# Mutating a minibinder against a DUF4279 domain-containing protein

Target, a DUF4279 domain-containing protein from Gammaproteobacteria: MASPPLTTREYAYFKVFGEGSCEPVTSILNIKPSQCWSEGDLDSRRNKPRRSMFWALESGLDDREPIENHISKLLGALEAKSNELAKLKDKYKILIQCVGYFPASEHGLHLPASTLNTLAKLKLAIDYDFYFVSDYEHELD

Starting binder, 67 residues: MRKLSKKQKERIEELLDRIVESLDPDDERTITEAAEAIVYEIGFDAREDEELVKAILKQLDKRLDEQ

Structure prediction before any mutation:
Amino acid sequence: MASPPLTTREYAYFKVFGEGSCEPVTSILNIKPSQCWSEGDLDSRRNKPRRSMFWALESGLDDREPIENHISKLLGALEAKSNELAKLKDKYKILIQCVGYFPASEHGLHLPASTLNTLAKLKLAIDYDFYFVSDYEHELD
Amino acid sequence: MRKLSKKQKERIEELLDRIVESLDPDDERTITEAAEAIVYEIGFDAREDEELVKAILKQLDKRLDEQ
């Protein structure tokens, strides 16, 4: 029974990471995180302490939605938080993480000018981790 | 767990060695995302092959813990 063809998967989330506990991030932002842990918490996957603190807000959108929609949704939650974000940058690394798994040799990304303007106003960086797999399938066969 | 060809196993080892060099152990969620990327690179859907993802993630964790 053959595996179904791979489909595009893409999403984005806002993340804060660094040292210490994650609770101050929740308090400063007044936003409930989608996922968080404090440095030193038990990492049940490794049965060892977490190497760092992590705090993330996911867009809530399906990962078939284009990344631009995920970013827009996240910016809607963050656009009133400019002062809070500036305070977090003193202690933590903060950014929007984009992730894509593309069963093609190429994939375009569109960010509207309003999205870029909001990112600049919030002084919020974006990282991209994009993985393209179509040419590799030829090589494996 | 899914049976893998010799070529797929060799590709996984190559990908593990390369991707671990670019990972930040303090950015822990990206480690999971990297494991899923390796599953996609060898032709499987990471959302449907949780056992393979877990096996690859264990190998990444081991390499990172040894640094």

The target site centers on strands bearing Tyr11, Tyr13, Phe54, Tyr101 and Tyr131. Nearby lie a basic patch (Arg45, Arg46, Lys48, Arg50, Arg51) and a helix carrying Tyr136. The binder lays its second helix across the strands and its third beside the basic patch.

All structures and outcomes here are computed, and none rests on a binding measurement. Each round mutates the baseline, the best binder so far.

## Round 1: A37L and L64E

A37L with L64E scores far below the starting baseline. In the binder's second helix, Ala37 rests on target Tyr101 and Tyr131, while leucine keeps only Tyr131, possibly because it is too bulky. Binder Glu64 gains a salt bridge to target Arg51, which does not rescue the pair.

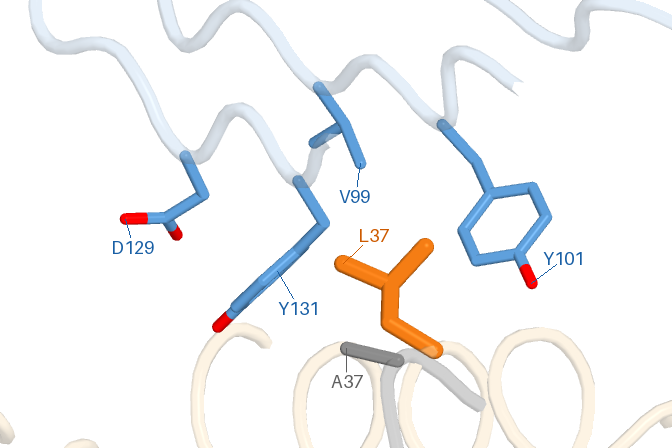
A37L near target Tyr101 and Tyr131, with the old side chain gray, the new one orange and target residues blue. Only one of the repeated predictions is pictured each time, with dashes for its possible hydrogen bonds; the text follows the consensus of the predictions, so the two can differ.

## Round 2: E36S and I42P

Combining E36S and I42P is computed to be unfavorable. Binder Ser36 still touches target Tyr101 but loses the glutamate's salt bridge to target Arg9. Proline, lacking a backbone NH, may also disturb the second helix, so either mutation could be responsible.

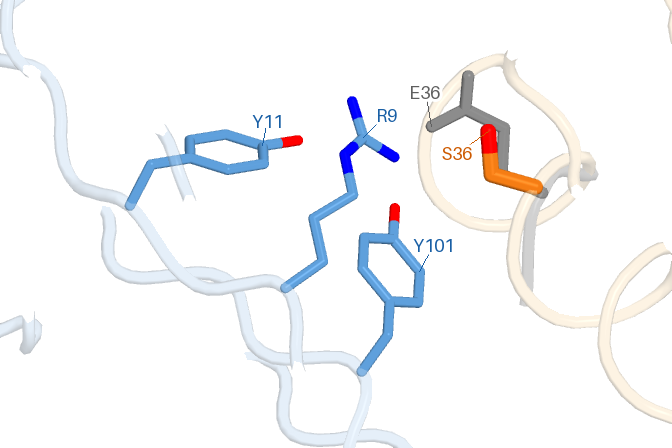
E36S beside target Arg9, Tyr11 and Tyr101.

## Round 3: R2H and D27G

With R2H and D27G, predicted affinity is lower. Neither residue at binder position 2 makes a lasting target contact. The likelier cause is the loop glycine, which gives up Asp27's salt bridge to target Lys15 and its packing against target Phe17.

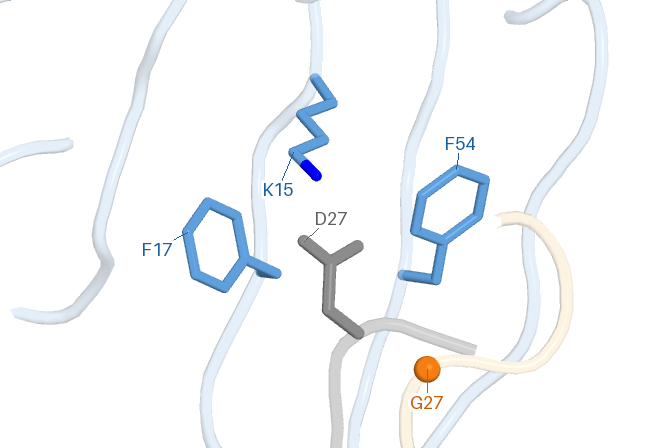
D27G beside target Lys15, Phe17 and Phe54.

## Round 4: K7I and E28R

The K7I and E28R variant is far inferior by the score. It cannot be placed reliably on the target, so its contacts are unknown. In the baseline, binder Lys7 touches target Leu140 and binder Glu28 pairs with target Arg50. An arginine facing that basic patch is plausibly repelled.

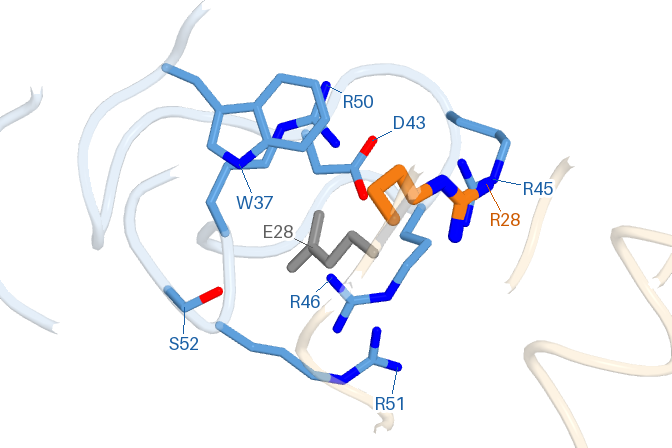
E28R, overlaid on the earlier pose, near target Trp37, Arg50 and Arg51.

## Round 5: D26K and Y40V

D26K with Y40V scores above the baseline, and both are carried forward. Binder Lys26 keeps the loop's backbone hydrogen bond to target Ser52. Binder Val40 meets target Val133, where tyrosine lay against target Leu6 and Tyr101.

Binder Glu28 also gains salt bridges to target Arg46 and Arg51. That tighter charge pairing may explain the gain, but neither mutation can be credited alone.

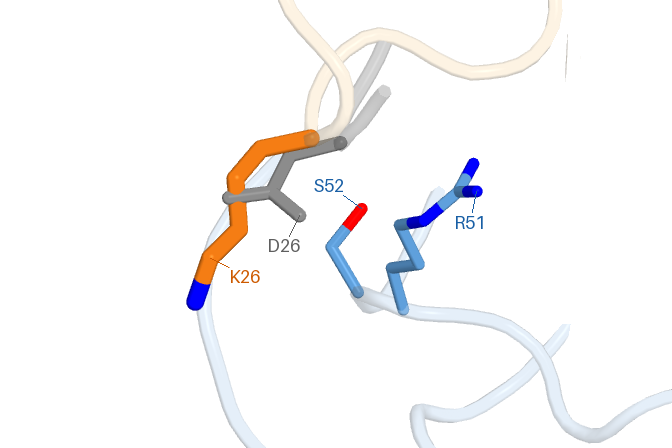
D26K beside target Arg51 and Ser52.

## Round 6: R29N and F44N

Predicted affinity is much lower with R29N and F44N. Binder Arg29 lies along target Tyr13 and Phe54, hydrogen-bonds to Gln35 and forms a salt bridge with Glu58. The shorter, neutral asparagine still meets the rings but loses the other partners. Binder position 44 stays off the target, though an effect on folding remains possible.

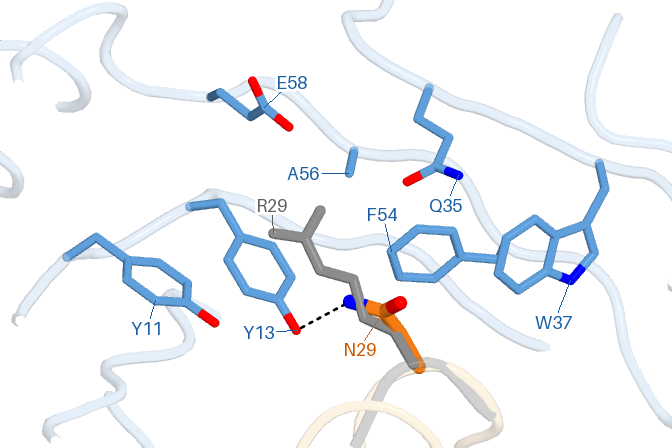
R29N among target Tyr13, Gln35, Phe54 and Glu58.

## Round 7: S22R

S22R is about level by the score and is not kept. From the binder's first helix, arginine reaches target Asp129 for a salt bridge and Tyr131 for a hydrogen bond, while binder Val40 leaves target Val133. New contacts need not bring a net gain.

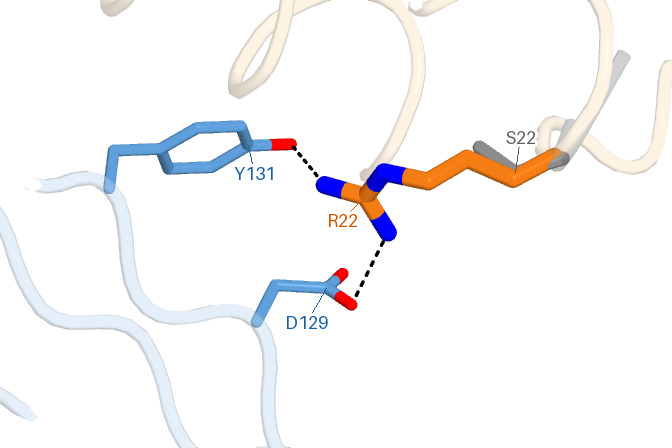
S22R beside target Asp129 and Tyr131.

## Round 8: K26D and K54M

K26D with K54M scores below the baseline. Binder Met54 adds packing on target Arg46. Restoring binder Asp26 preserves the backbone bond to target Ser52, but binder Glu28 loses its bridges to target Arg46 and Arg51. This fits a role for Lys26 in round 5 without isolating it.

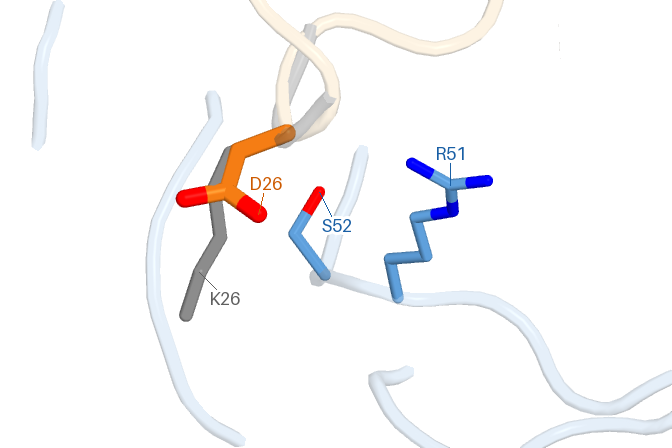
K26D next to target Arg51 and Ser52.

## Round 9: P25L and R29E

Together, P25L and R29E are computed to be strongly unfavorable. Binder Glu29 retains only target Phe54 and carries the same charge as its former partner, target Glu58. Replacing binder Pro25 removes packing on target Arg51, and the neighboring Lys26 lets go of target Ser52, suggesting that the loop shifts.

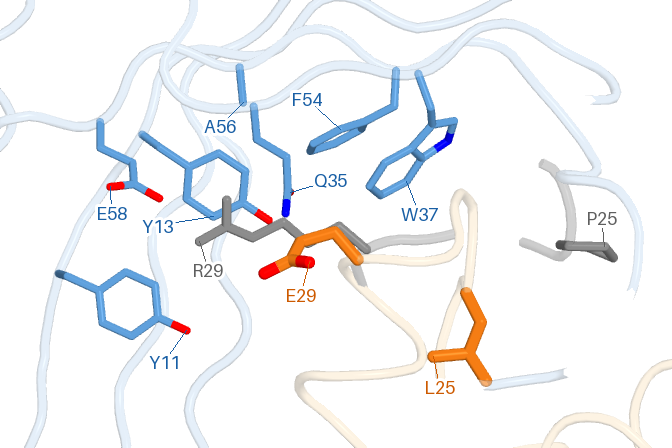
R29E and P25L, with target Tyr13, Gln35, Phe54 and Glu58 drawn.

## Round 10: A34N

A34N is inferior by the score. Binder Ala34 only grazes target Tyr131, whereas asparagine packs against it and forms a hydrogen bond. The contacts do not explain the loss, though asparagine's weaker helix preference might contribute.

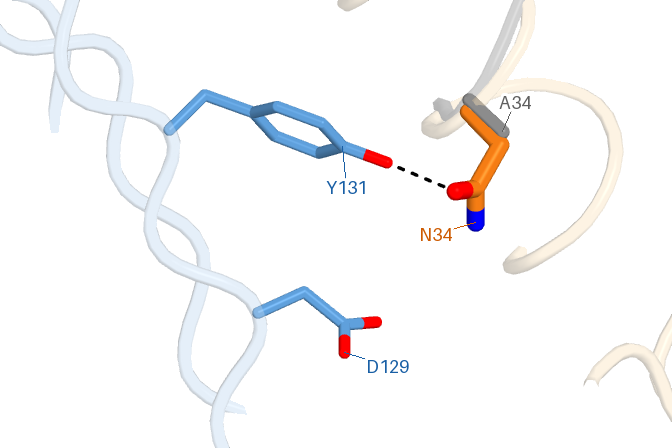
A34N near target Asp129 and Tyr131.

## Round 11: E33A

E33A gives much lower predicted affinity. Binder Glu33 hydrogen-bonds to target Tyr11 and Tyr13, packs on Tyr13 and Val99, and makes a backbone hydrogen bond with Tyr101. Alanine merely brushes Val99, and binder Glu28 loosens its hold on the basic patch. This lone mutation suggests that Glu33 anchors the helix, despite the like charge of nearby target Asp129.

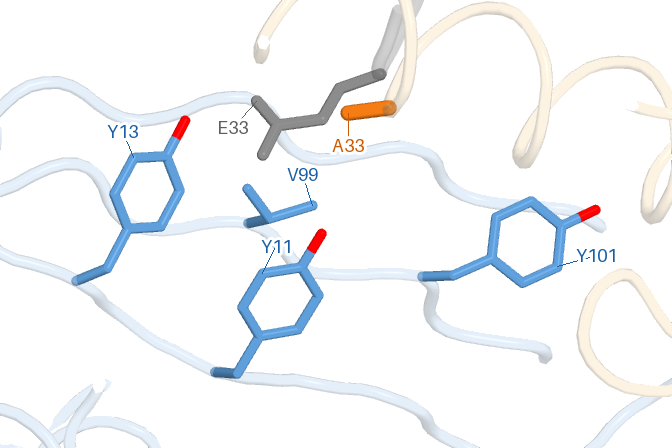
E33A among target Tyr11, Tyr13, Val99 and Tyr101.

## Round 12: A37G

A37G is superior by the score and joins the baseline. Glycine makes only light contact with target Tyr101 and Tyr131, but other contacts appear: binder Lys7 packs on target Tyr136, binder Arg11 hydrogen-bonds to target Ser134, and binder Thr32 to target Arg45.

Although glycine usually weakens helices, removing the methyl group may let this one settle differently against the tyrosines. The leucine result in round 1 is consistent with limited room here.

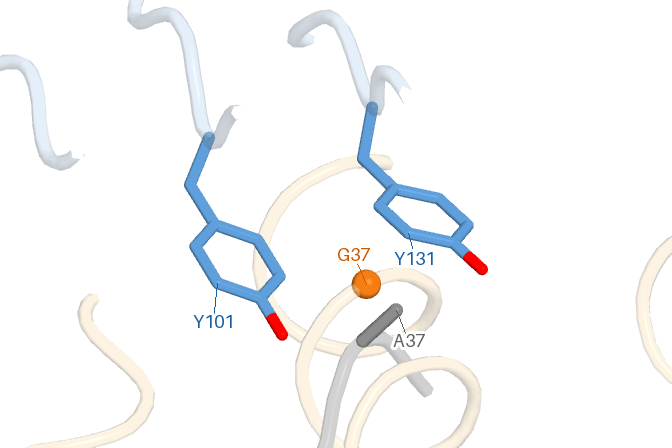
A37G facing target Tyr101 and Tyr131.

## Round 13: T32Q and E33F

The T32Q and E33F pair scores below the new baseline. Binder Phe33 packs broadly, on target Tyr13, Gln97, Val99, Asp129 and Tyr131, but lacks glutamate's hydrogen bonds to Tyr11 and Tyr13. Binder Gln32 loses the bond to target Arg45. Packing apparently does not make up for these polar contacts.

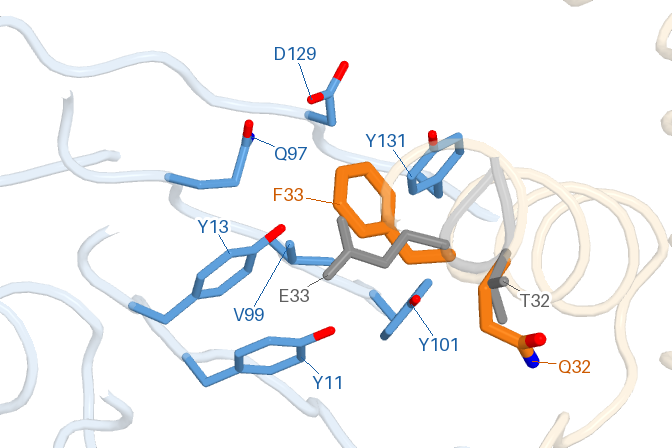
E33F and T32Q, with target Tyr11, Tyr13, Val99 and Tyr131 drawn.

## Round 14: E28L and I31T

E28L with I31T is computed to be highly unfavorable. Binder Leu28 only packs on target Arg46, forfeiting the salt bridges to Arg46, Arg50 and Arg51. Binder position 31 has little target contact either way, so the missing negative charge is the likelier cause, in keeping with round 4.

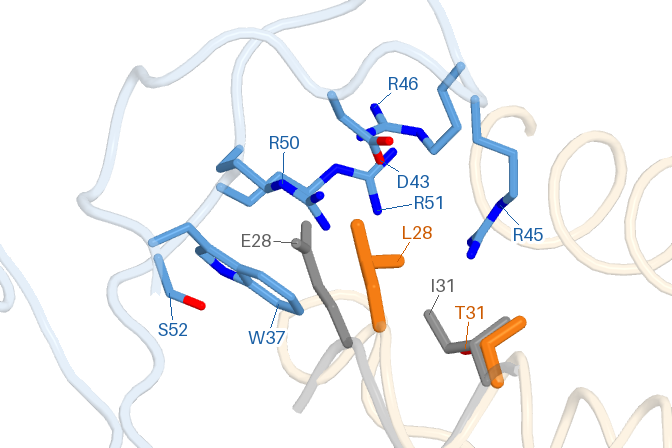
E28L and I31T near target Arg45, Arg46, Arg50 and Arg51.

## Round 15: A34M

Predicted affinity is lower with A34M. Methionine packs on target Tyr131, while binder Thr32 loses its bond to target Arg45. Methionine suits helices, so size is a better shared explanation for this result and A34N than helix preference is.

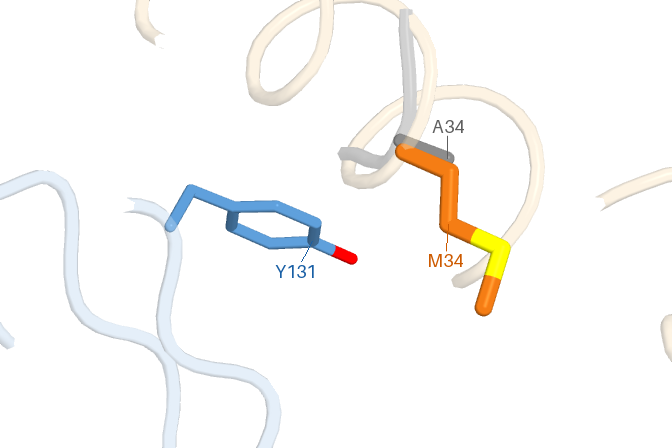
A34M beside target Tyr131.

## Round 16: R11F and D24W

R11F with D24W scores far below the baseline. The model finds no dependable binding arrangement, leaving the cause uncertain. Phenylalanine cannot reproduce binder Arg11's side-chain hydrogen bonding, and tryptophan adds bulk to a loop where binder Asp24 only skims target Phe17.

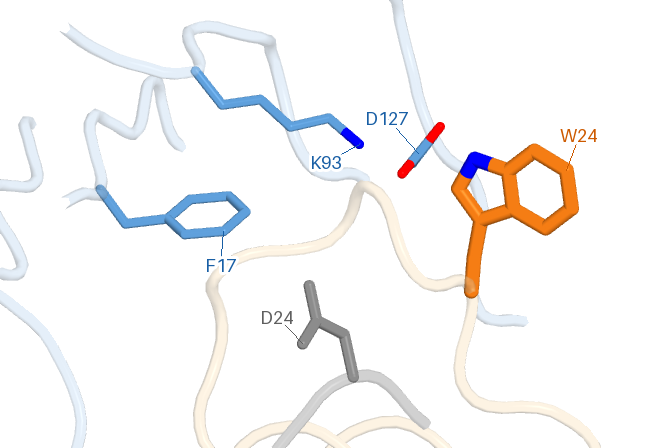
D24W, overlaid on the earlier pose, near target Phe17, Lys93 and Asp127.

## Round 17: R11L and D61N

R11L with D61N leaves predicted affinity essentially unchanged, and the baseline stands. Binder Leu11 loses contact with target Ser134 and Tyr136. In the third helix, Asn61 trades a salt bridge with target Arg45 for a hydrogen bond to Arg51. Neither original residue looks essential, although the effects could offset each other.

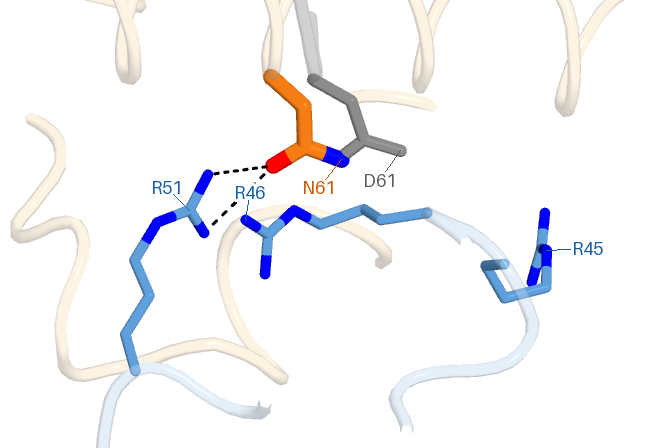
D61N among target Arg45, Arg46 and Arg51.

## Round 18: R11W and G43L

The R11W and G43L variant is markedly inferior by the score. Its position on the target is too uncertain to yield contacts. Tryptophan might crowd target Tyr136, or leucine might disrupt the loop where binder Gly43 passes target Leu6 and Val133. Given round 17, losing arginine alone seems an insufficient explanation.

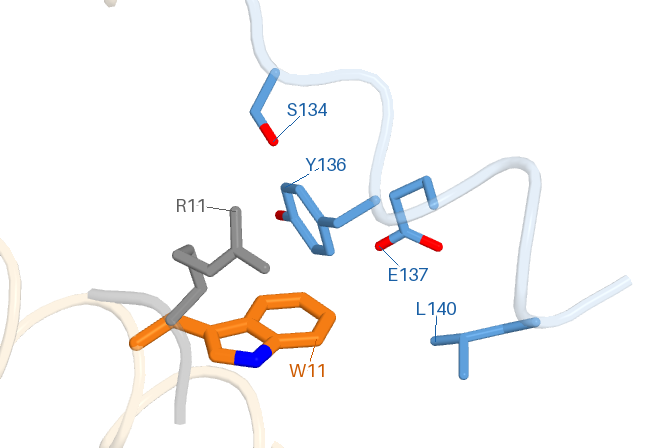
R11W, overlaid on the earlier pose, near target Ser134, Tyr136, Glu137 and Leu140.

## The final design

The best design carries D26K, Y40V and A37G. It scores far above the start, with a confidently modelled interface.

Final sequence: MRKLSKKQKERIEELLDRIVESLDPKDERTITEAAEGIVVEIGFDAREDEELVKAILKQLDKRLDEQ

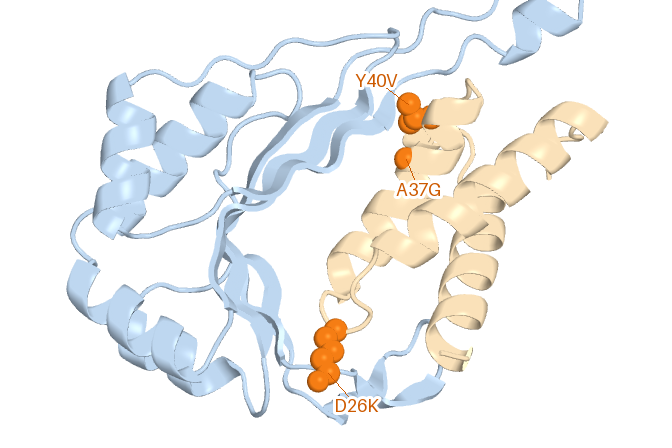
The final complex, target pale blue and binder pale orange, with side chains that differ from the start as orange spheres.

## What this target wants from a binder

The predictions favor an interface carried by the binder's second helix. The clearest case is Glu33, which hydrogen-bonds to target Tyr11 and Tyr13. Paired mutations also support a negative charge at binder position 28 for the target's arginines, and a long, positive side chain at 29 to span target Tyr13 and Phe54 and reach Glu58. More tentatively, they favor keeping binder Asp27 opposite target Lys15 and binder Glu36 opposite target Arg9.

Facing target Tyr101 and Tyr131, small residues do best: alanine at binder position 34 and glycine at 37. Binder Lys26 and Val40 are favored as a pair.

The predictions argue against enlarging positions 34 or 37, removing or reversing the charges at 28 and 29, and replacing Glu33 with a nonpolar residue. Aromatics at binder position 11 are suspect, though never tried alone. Extra contacts with target Tyr131 do not by themselves raise predicted affinity.